# Substitutions in an antibody Fv against an AMP-binding enzyme C-terminal domain

The target is an AMP-binding enzyme C-terminal domain-containing protein from Endopterygota.

Target sequence: MAASTRAVSPTELENLILEIEGIIDAAVVGVPDDLAGEVPRAYVVTKPGQNLNEEDIQKFVSSKVTHYKKLAGGVKFINSIPRNPSGKILRNELKIQHS

Starting heavy chain (HC) and light chain (LC), each numbered sequentially: VH: QVQLVQSGAEVKKPGSSVKVSCKASGGDIYFFRISWVRQAPGQGLEWMGWIVRINDSTNYAQKFQGRVIITADESSNTAYMELNSLKSEDTAVYYCAKSRVEYDRINPGYASIYLDIWGQGTMVTVSS VL: DIVLTQTPLSLPVSLGDQASISCRSSQSVLLSDGNSFLHWYLQKPGQSPKLLIYKVSNRFSGVPDRFSGSGSGTDFTLKISRVEAEDLGVYFCSQSDHDLRITFGAGTKLELK

Structure prediction before any mutation:
């Protein structure tokens, strides 16, 4: 039946991802999607040698959220999350890194 | 919410072994660090060890090295602590707990670990 | 290996009193944000321990604001501004080393006079 657009909190998803052992930092941004308009993507920093891949993070998140909050934009592993001096995540820089 | 439910009380003889279970609900233990802590009657808390199943990694307190085995089975979502060669001094309540680790973003070799969710405890009595 | 020394071991109070519990660590470890690895747990009679304060001063979810933690380096304090009956029990401080091996203090029993 009819689909609806729902608000997705990046902070909610970030906090959930941070519950996974070995995640140092996480940031979630919206990325373009032809069907849904915008879908969440996670950028994660893991400790060196951590045995985690995208499938692990997707499995963990999917078990805890409704389908529209799933990480349909994927998961990218990066070395650090860009932040301003006050510690706030620079989400536009993450979106640029995607392209 | 994550919850941890432990197996029932046990009475054991010296020299035997005990295996305590800790079943998780509301989360997948494959992704968690599960710690075991014991408390002898009238005494303080004593960390025994932890397991991180996704890394196949364990760490045991020196006092228990060689006597304790901590495992986890993701298919049943259950962690286990086995203590061998029991002595009367091992009479205690045994707790499992979910660990939370917060890493220093700048120097991630530094981290903070604390136990945010605790099981109800399992009394193990070792007597002849 | 970390040694945590709690004082006092027993703290008799009347309801409404201010209470103060000390924890001293044999080692000093600071994170980049200036916080230490020092945590506090409360074990009420007949219950499992519960996380109260993490990283010196952060109250865990559901912990009343009458609880406050402070300290740095090796010396840490837990304060209760007005003791209530539900606050009675044994308080443990906790710290870990770089291998995440956990140490607990011996405990401080908060009890009625």
């Amino acid at each position: 039946m009819a689909a609806s657009t729902r608000a997705v909190s990046p902070t909610e998803l970030e906090n959930l991802i941070l519950e996974i052992e070995g995640i140092i930092d996480a940031a979630v941004v919206g990325v373009p999607d032809d069907l849904a308009g915008e879908v969440p993507r996670a950028y994660v920093v893991t400790k060196p040698g951590q045995n985690l891949n995208e499938e692990d993070i997707q499995k963990f998140v999917s078990s805890k959220v409704t389908h529209y909050k799933k990480l349909a934009g994927g998961v990218k592993f990066i070395n650090s999350i860009p932040r301003n001096p006050s510690g706030k995540i620079l989400r536009n820089e993450l979106k640029i890194q995607h392209s | 919410q994550v919850q941890l439910v432990q197996s029932g009380a046990e009475v054991k003889k010296p020299g035997s072994s005990v295996k305590v279970s800790c079943k998780a609900s509301g989360g997948d233990i494959y992704f968690f660090r599960i710690s075991w802590v014991r408390q002898a009657p009238g005494q303080g808390l004593e960390w025994m060890g932890w397991i991180v199943r996704i890394n196949d990694s364990t760490n045991y307190a020196q006092k228990f090295q060689g006597r304790v085995i901590i495992t986890a089975d993701e298919s049943s979502n259950t962690a286990y602590m086995e203590l061998n060669s029991l002595k009367s001094e091992d009479t205690a309540v045994y707790y499992c707990a979910k660990s939370r680790v917060e890493y220093d973003r700048i120097n991630p070799g530094y981290a903070s670990i604390y136990l945010d969710i605790w099981g109800q405890g399992t009394m193990v009595t070792v007597s002849s | 290996d970390i040694v945590l020394t709690q004082t006092p071991l027993s703290l008799p109070v009347s309801l409404g009193d201010q209470a103060s519990i000390s924890c001293r660590s044999s080692q000093s470890v600071l994170l980049s944000d200036g916080n230490s690895f020092l945590h506090w747990y409360l074990q009420k009679p007949g219950q499992s321990p519960k996380l109260l304060i993490y990283k010196v001063s952060n109250r865990f979810s559901g912990v009343p604001d009458r609880f406050s933690g402070s300290g740095s380096g090796t010396d840490f304090t837990l304060k209760i501004s007005r003791v209530e009956a539900e606050d009675l029990g044994v308080y443990f401080c906790s710290q870990s080393d770089h291998d995440l091996r956990i140490t607990f203090g011996a405990g401080t029993k908060l009890e009625l006079k």

Every structure and binding outcome here is a computational prediction, not a measurement.

## HC G109D

What does an acid in place of this CDR-H3 glycine do? Predicted affinity stays about the same. The glycine has no consistent contact with the target, while the aspartate forms a salt bridge with target K47. The gain may be offset by the loss of glycine's backbone freedom. The starting design remains the baseline.

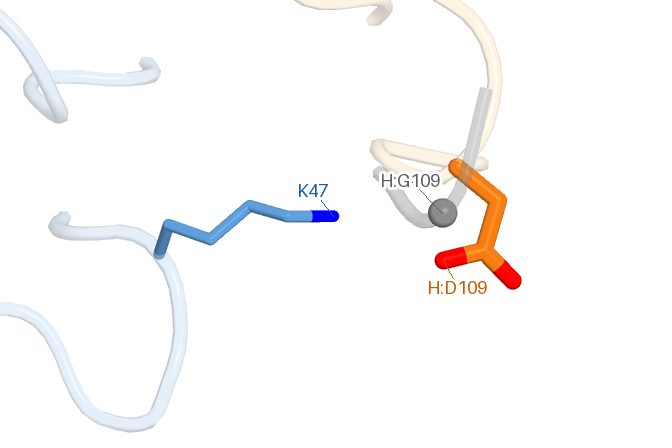
HC G109D beside target K47, with the old side chain in gray, the new one in orange and target residues in blue. These views use one predicted model apiece and draw its polar contacts as dashes; a bond that most other predictions lack is treated as absent in the text.

## HC R105I

How does isoleucine compare with arginine in CDR-H3? The two come out about level in the prediction, so the baseline stands. Arginine forms a salt bridge with target D25, but also lies against the like-charged target R83. Isoleucine still touches D25 and gives up both the attraction and the repulsion, which may roughly cancel. Nearby, HC Y103 loses its hydrogen bond to target E21, while HC R100 gains one to the backbone of target L18.

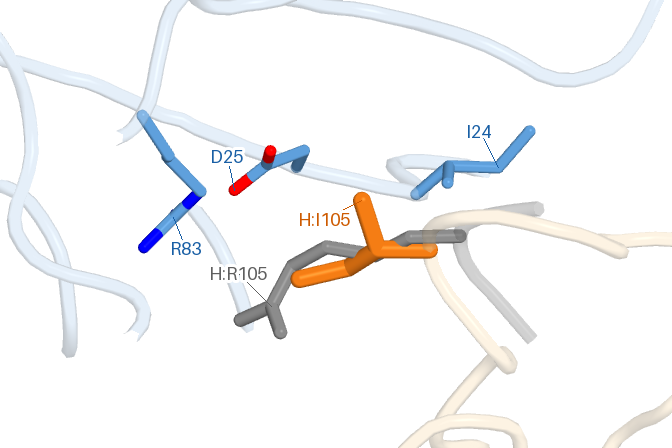
HC R105I with target I24, D25 and R83.

## HC F32Y

Does adding a hydroxyl to this CDR-H1 ring matter? The variant is predicted to bind more tightly and becomes the baseline. Both phenylalanine and tyrosine rest against target F60, so the contacts do not explain the gain. Tyrosine does keep the aromatic pairing while offering a polar tip to its surroundings.

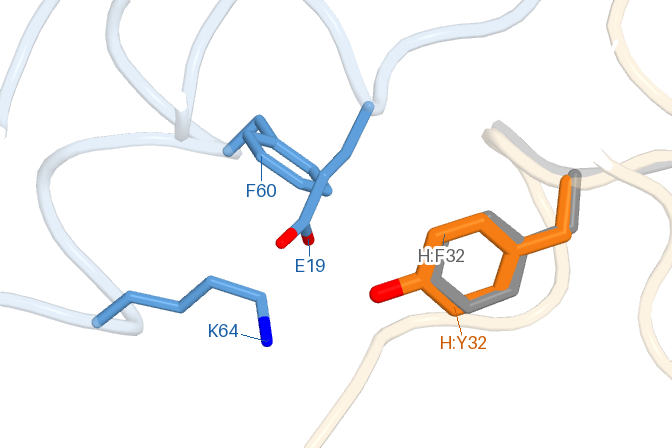
HC F32Y with target E19, F60 and K64.

## HC N55D/R100H/Y103G

What happens when one CDR-H2 and two CDR-H3 residues change together? The variant comes out far behind in the prediction and is dropped. It cannot be placed reliably on the target, so only the old contacts offer clues. HC N55 hydrogen-bonds to target Q50, and HC R100 touches target L18. HC Y103 hydrogen-bonds to target E21 and covers target G22, I24 and K47. Removing that ring is a plausible cause, but the three effects cannot be separated.

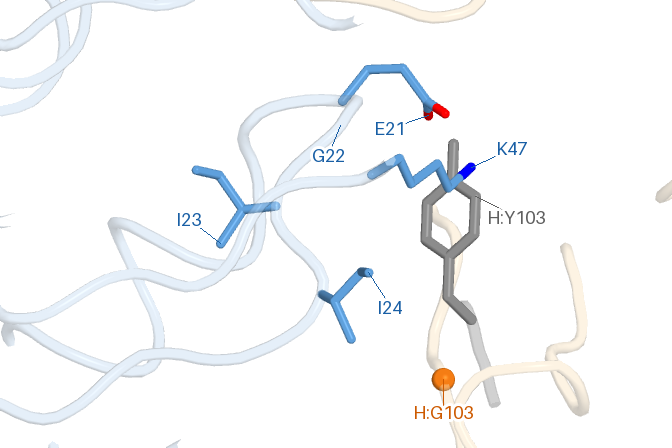
HC Y103G with target E21, G22, I23, I24 and K47.

## HC N55L

How does a hydrophobic residue fare at this CDR-H2 position? The modelled interaction gets weaker, and the asparagine stays. Leucine trades the hydrogen bond to target Q50 for contact with target E21, G22 and Q50. Meanwhile, HC F31 and Y103 lose their hydrogen bonds to E21, and HC G26 loses its bond to target K64. Leucine seems to crowd the area around E21, gaining surface contact at the expense of polar pairing.

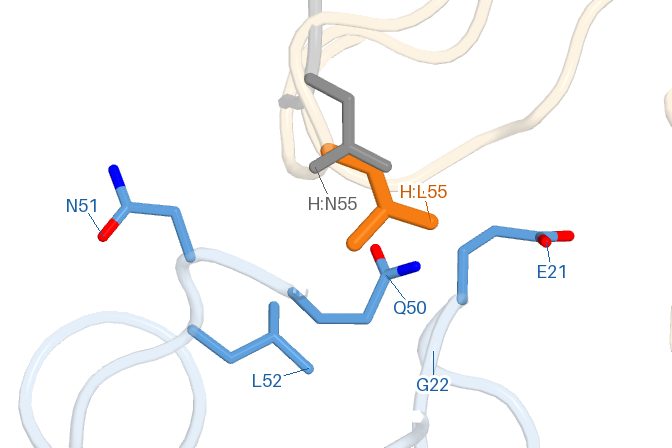
HC N55L with target E21, G22, Q50, N51 and L52.

## HC N55K

And lysine at the same position? It is expected to make a weaker binder than the baseline, and is set aside. Lysine exchanges the bond to target Q50 for a salt bridge with target E21. But the backbone hydrogen bond from HC F31 to E21 disappears again, as does the salt bridge between HC D28 and target K59. Both larger replacements reach E21 and appear to disturb its existing partners.

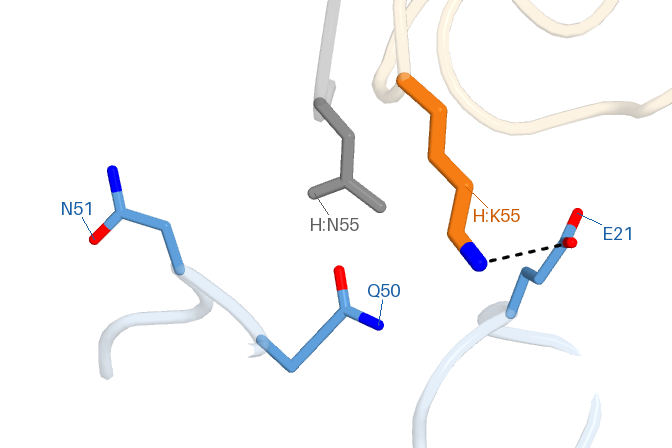
HC N55K with target E21, Q50 and N51.

## HC Y103W

What does a larger ring do here in CDR-H3? Predicted affinity is lower, so the baseline keeps tyrosine. Tryptophan still lies against target I24 and K47, but loses the contact with target G22 and the hydrogen bond to target E21. That bond also vanished with HC R105I at no net cost, so the ring's fit probably matters as well as its hydroxyl.

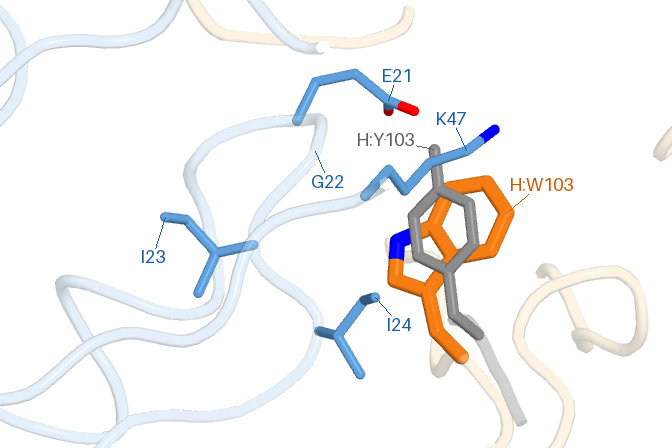
HC Y103W with target E21, G22, I23, I24 and K47.

## LC L100E

What comes of swapping a CDR-L3 leucine for glutamate? This variant comes out ahead in the prediction and is the new baseline. Leucine makes no lasting contact with the target, whereas glutamate forms a salt bridge with target K47, the likely source of the gain. HC G109D reached the same lysine without a predicted benefit, which suggests that the position supplying the charge matters.

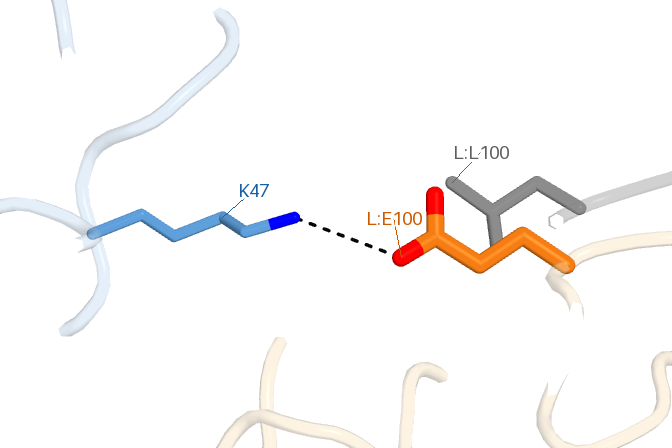
LC L100E with target K47.

## HC R105E

What if the charge at this CDR-H3 position is reversed? The variant is predicted to bind far more weakly and is not kept. The baseline arginine touches target I24, D25 and R83 and pairs with the charge of D25. Glutamate loses those contacts and puts a negative charge near D25, without forming a salt bridge to R83. Since neutral isoleucine was tolerated, repulsion probably explains more than the missing salt bridge does.

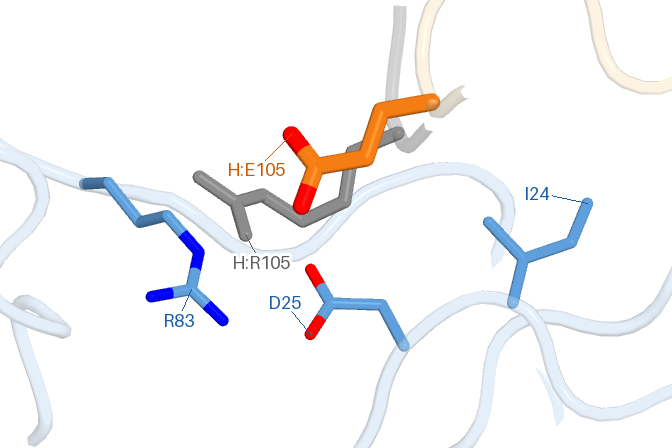
HC R105E with target I24, D25 and R83.

## HC G27R/F31W/Y32G

How does CDR-H1 respond to three substitutions at once? The modelled interaction gets much weaker, leaving the baseline as it is. HC R27 gains a salt bridge with target E19, and HC W31 keeps the old contacts while adding target I20 and K59. Glycine at HC 32, however, gives up the tyrosine's contact with target F60 and the hydrogen bond it makes to target K64 in the current baseline. The links from HC D28 to target K59 and HC N55 to target Q50 also go. The missing ring may be the main cost, though no variant isolates it.

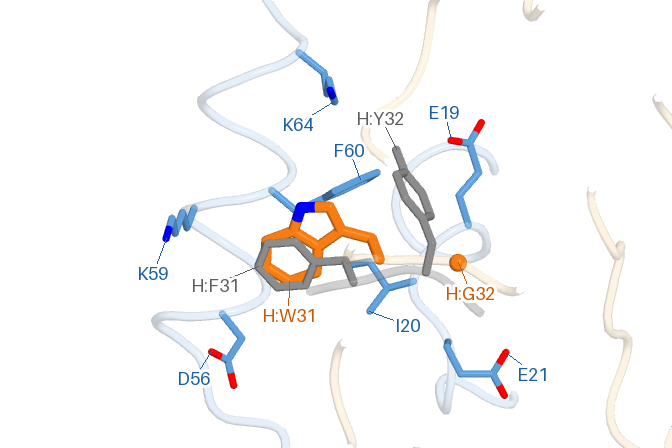
HC F31W/Y32G with target E19, I20, E21, D56, K59, F60 and K64.

## HC G26T/G27S/R100Y

What about replacing two CDR-H1 glycines along with a CDR-H3 arginine? Predicted affinity is essentially unchanged, and the baseline stays. HC T26 loses the backbone hydrogen bond to target K64, and HC S27 makes no regular contact. HC D28 switches its salt bridge from target K59 to K64, perhaps compensating. Tyrosine at HC 100 leans on target E19 as arginine did.

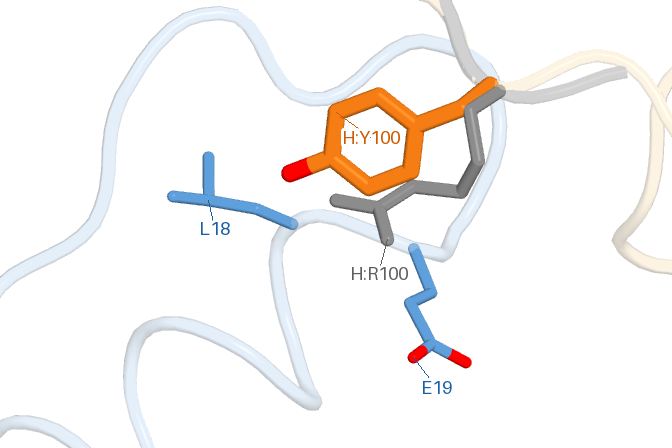
HC R100Y with target L18 and E19.

## HC F31I

How does isoleucine compare with phenylalanine in CDR-H1? It comes out behind in the prediction and is not carried forward. Isoleucine still touches target F60, but loses the contact with target D56 and the backbone hydrogen bond to target E21. A broad ring probably fills this site better and helps hold the backbone in place.

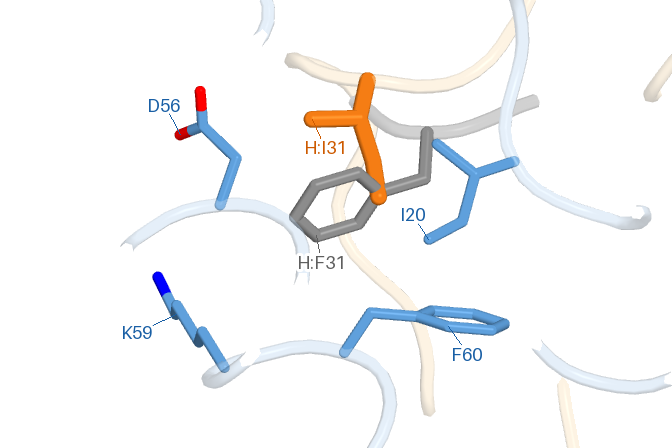
HC F31I with target I20, D56, K59 and F60.

## HC F31K

And a positive charge there? The variant is expected to be a far weaker binder, so phenylalanine stays. No dependable binding arrangement emerges, leaving lysine's contacts unknown. Although acidic target D56 is nearby, a flexible, charged chain is probably a poor substitute for a ring against target F60.

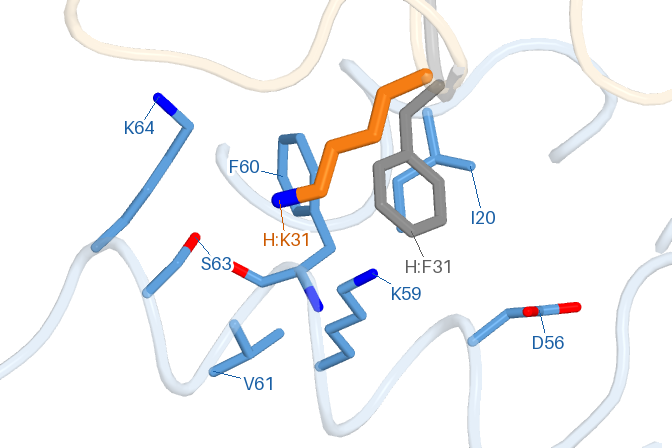
HC F31K laid onto the baseline's pose, with target I20, D56, K59, F60, V61, S63 and K64.

## HC R105L/P108I and LC L100E reworked to glutamine (E100Q)

What happens when CDR-H3 and CDR-L3 change together? Predicted affinity is much lower, and the variant is discarded. Its position on the target is uncertain. The substitutions remove the charges that pair HC R105 with target D25 and LC E100 with target K47, along with the proline resting on target I24. Losing two salt bridges and a rigid loop residue together may be too much, but none can be blamed alone.

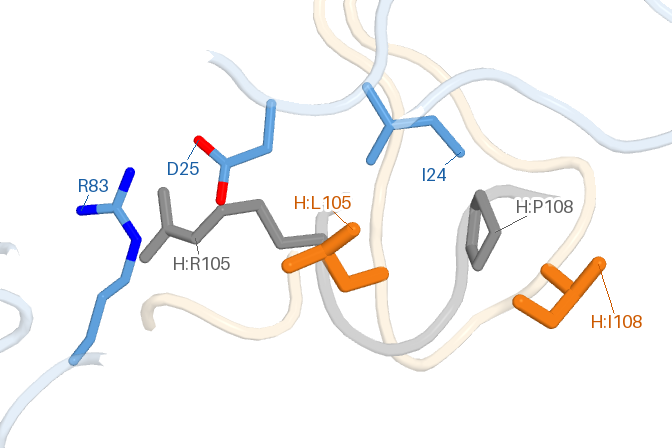
HC R105L/P108I laid onto the baseline's pose, with target I24, D25 and R83.

## HC N55S/S57T/V101T

How do three small hydroxyl side chains fare across CDR-H2 and CDR-H3? The modelled interaction gets stronger, and all three are kept. HC T101 hydrogen-bonds to target E21, which the similarly shaped valine only grazed. HC S55 gives up the bond to target Q50 and just brushes G49 and Q50, while neighboring HC I54 gains contact with Q50 and a backbone-to-backbone hydrogen bond with target N51. HC position 57 has no consistent contact before or after. Serine may let the loop settle closer, but the credit belongs to the set.

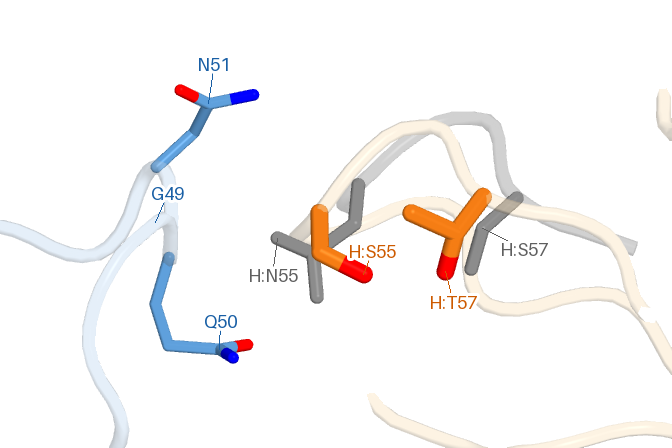
HC N55S/S57T with target G49, Q50 and N51.

## What this target wants from a binder

The best design carries HC F32Y/N55S/S57T/V101T and LC L100E. It is predicted to bind far more tightly than the starting design, with a confidently modelled interface.

Final sequences: VH: QVQLVQSGAEVKKPGSSVKVSCKASGGDIYFYRISWVRQAPGQGLEWMGWIVRISDTTNYAQKFQGRVIITADESSNTAYMELNSLKSEDTAVYYCAKSRTEYDRINPGYASIYLDIWGQGTMVTVSS VL: DIVLTQTPLSLPVSLGDQASISCRSSQSVLLSDGNSFLHWYLQKPGQSPKLLIYKVSNRFSGVPDRFSGSGSGTDFTLKISRVEAEDLGVYFCSQSDHDERITFGAGTKLELK

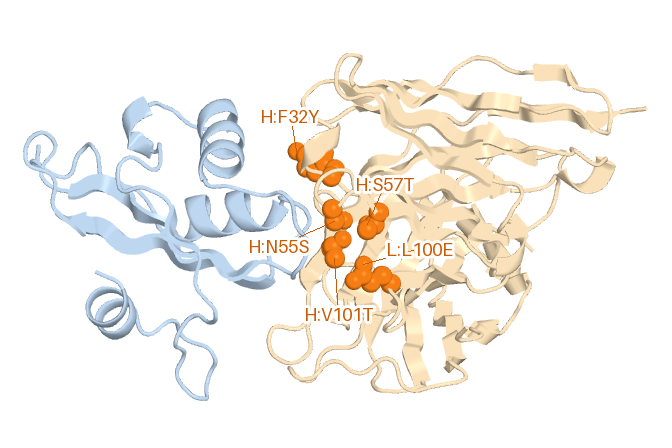
The final complex, with the target in pale blue, the binder in pale orange and the side chains that differ from the start as orange spheres.

The predictions favor aromatic rings against target F60, with phenylalanine at HC 31 and tyrosine at HC 32. Around target E21, they favor a network of polar partners: the HC F31 backbone, a salt bridge from HC R33, and hydrogen bonds from HC T101 and Y103. That tyrosine also covers target G22, I24 and K47, and HC P108 adds contact with I24.

In CDR-H2, the modelled interface has HC I54 lying along target Q50, N51 and L52, with a small polar residue beside it at HC 55. Target K47 is best met by glutamate at LC 100. Next to target D25, either arginine or isoleucine is tolerated at HC 105.

The predictions argue against an acid at HC 105, isoleucine or lysine at HC 31, leucine or lysine at HC 55, and tryptophan at HC 103. Combinations that strip HC Y32 or Y103 down to glycine also fare badly. A new salt bridge does not guarantee higher predicted affinity, especially when it comes at the cost of existing contacts.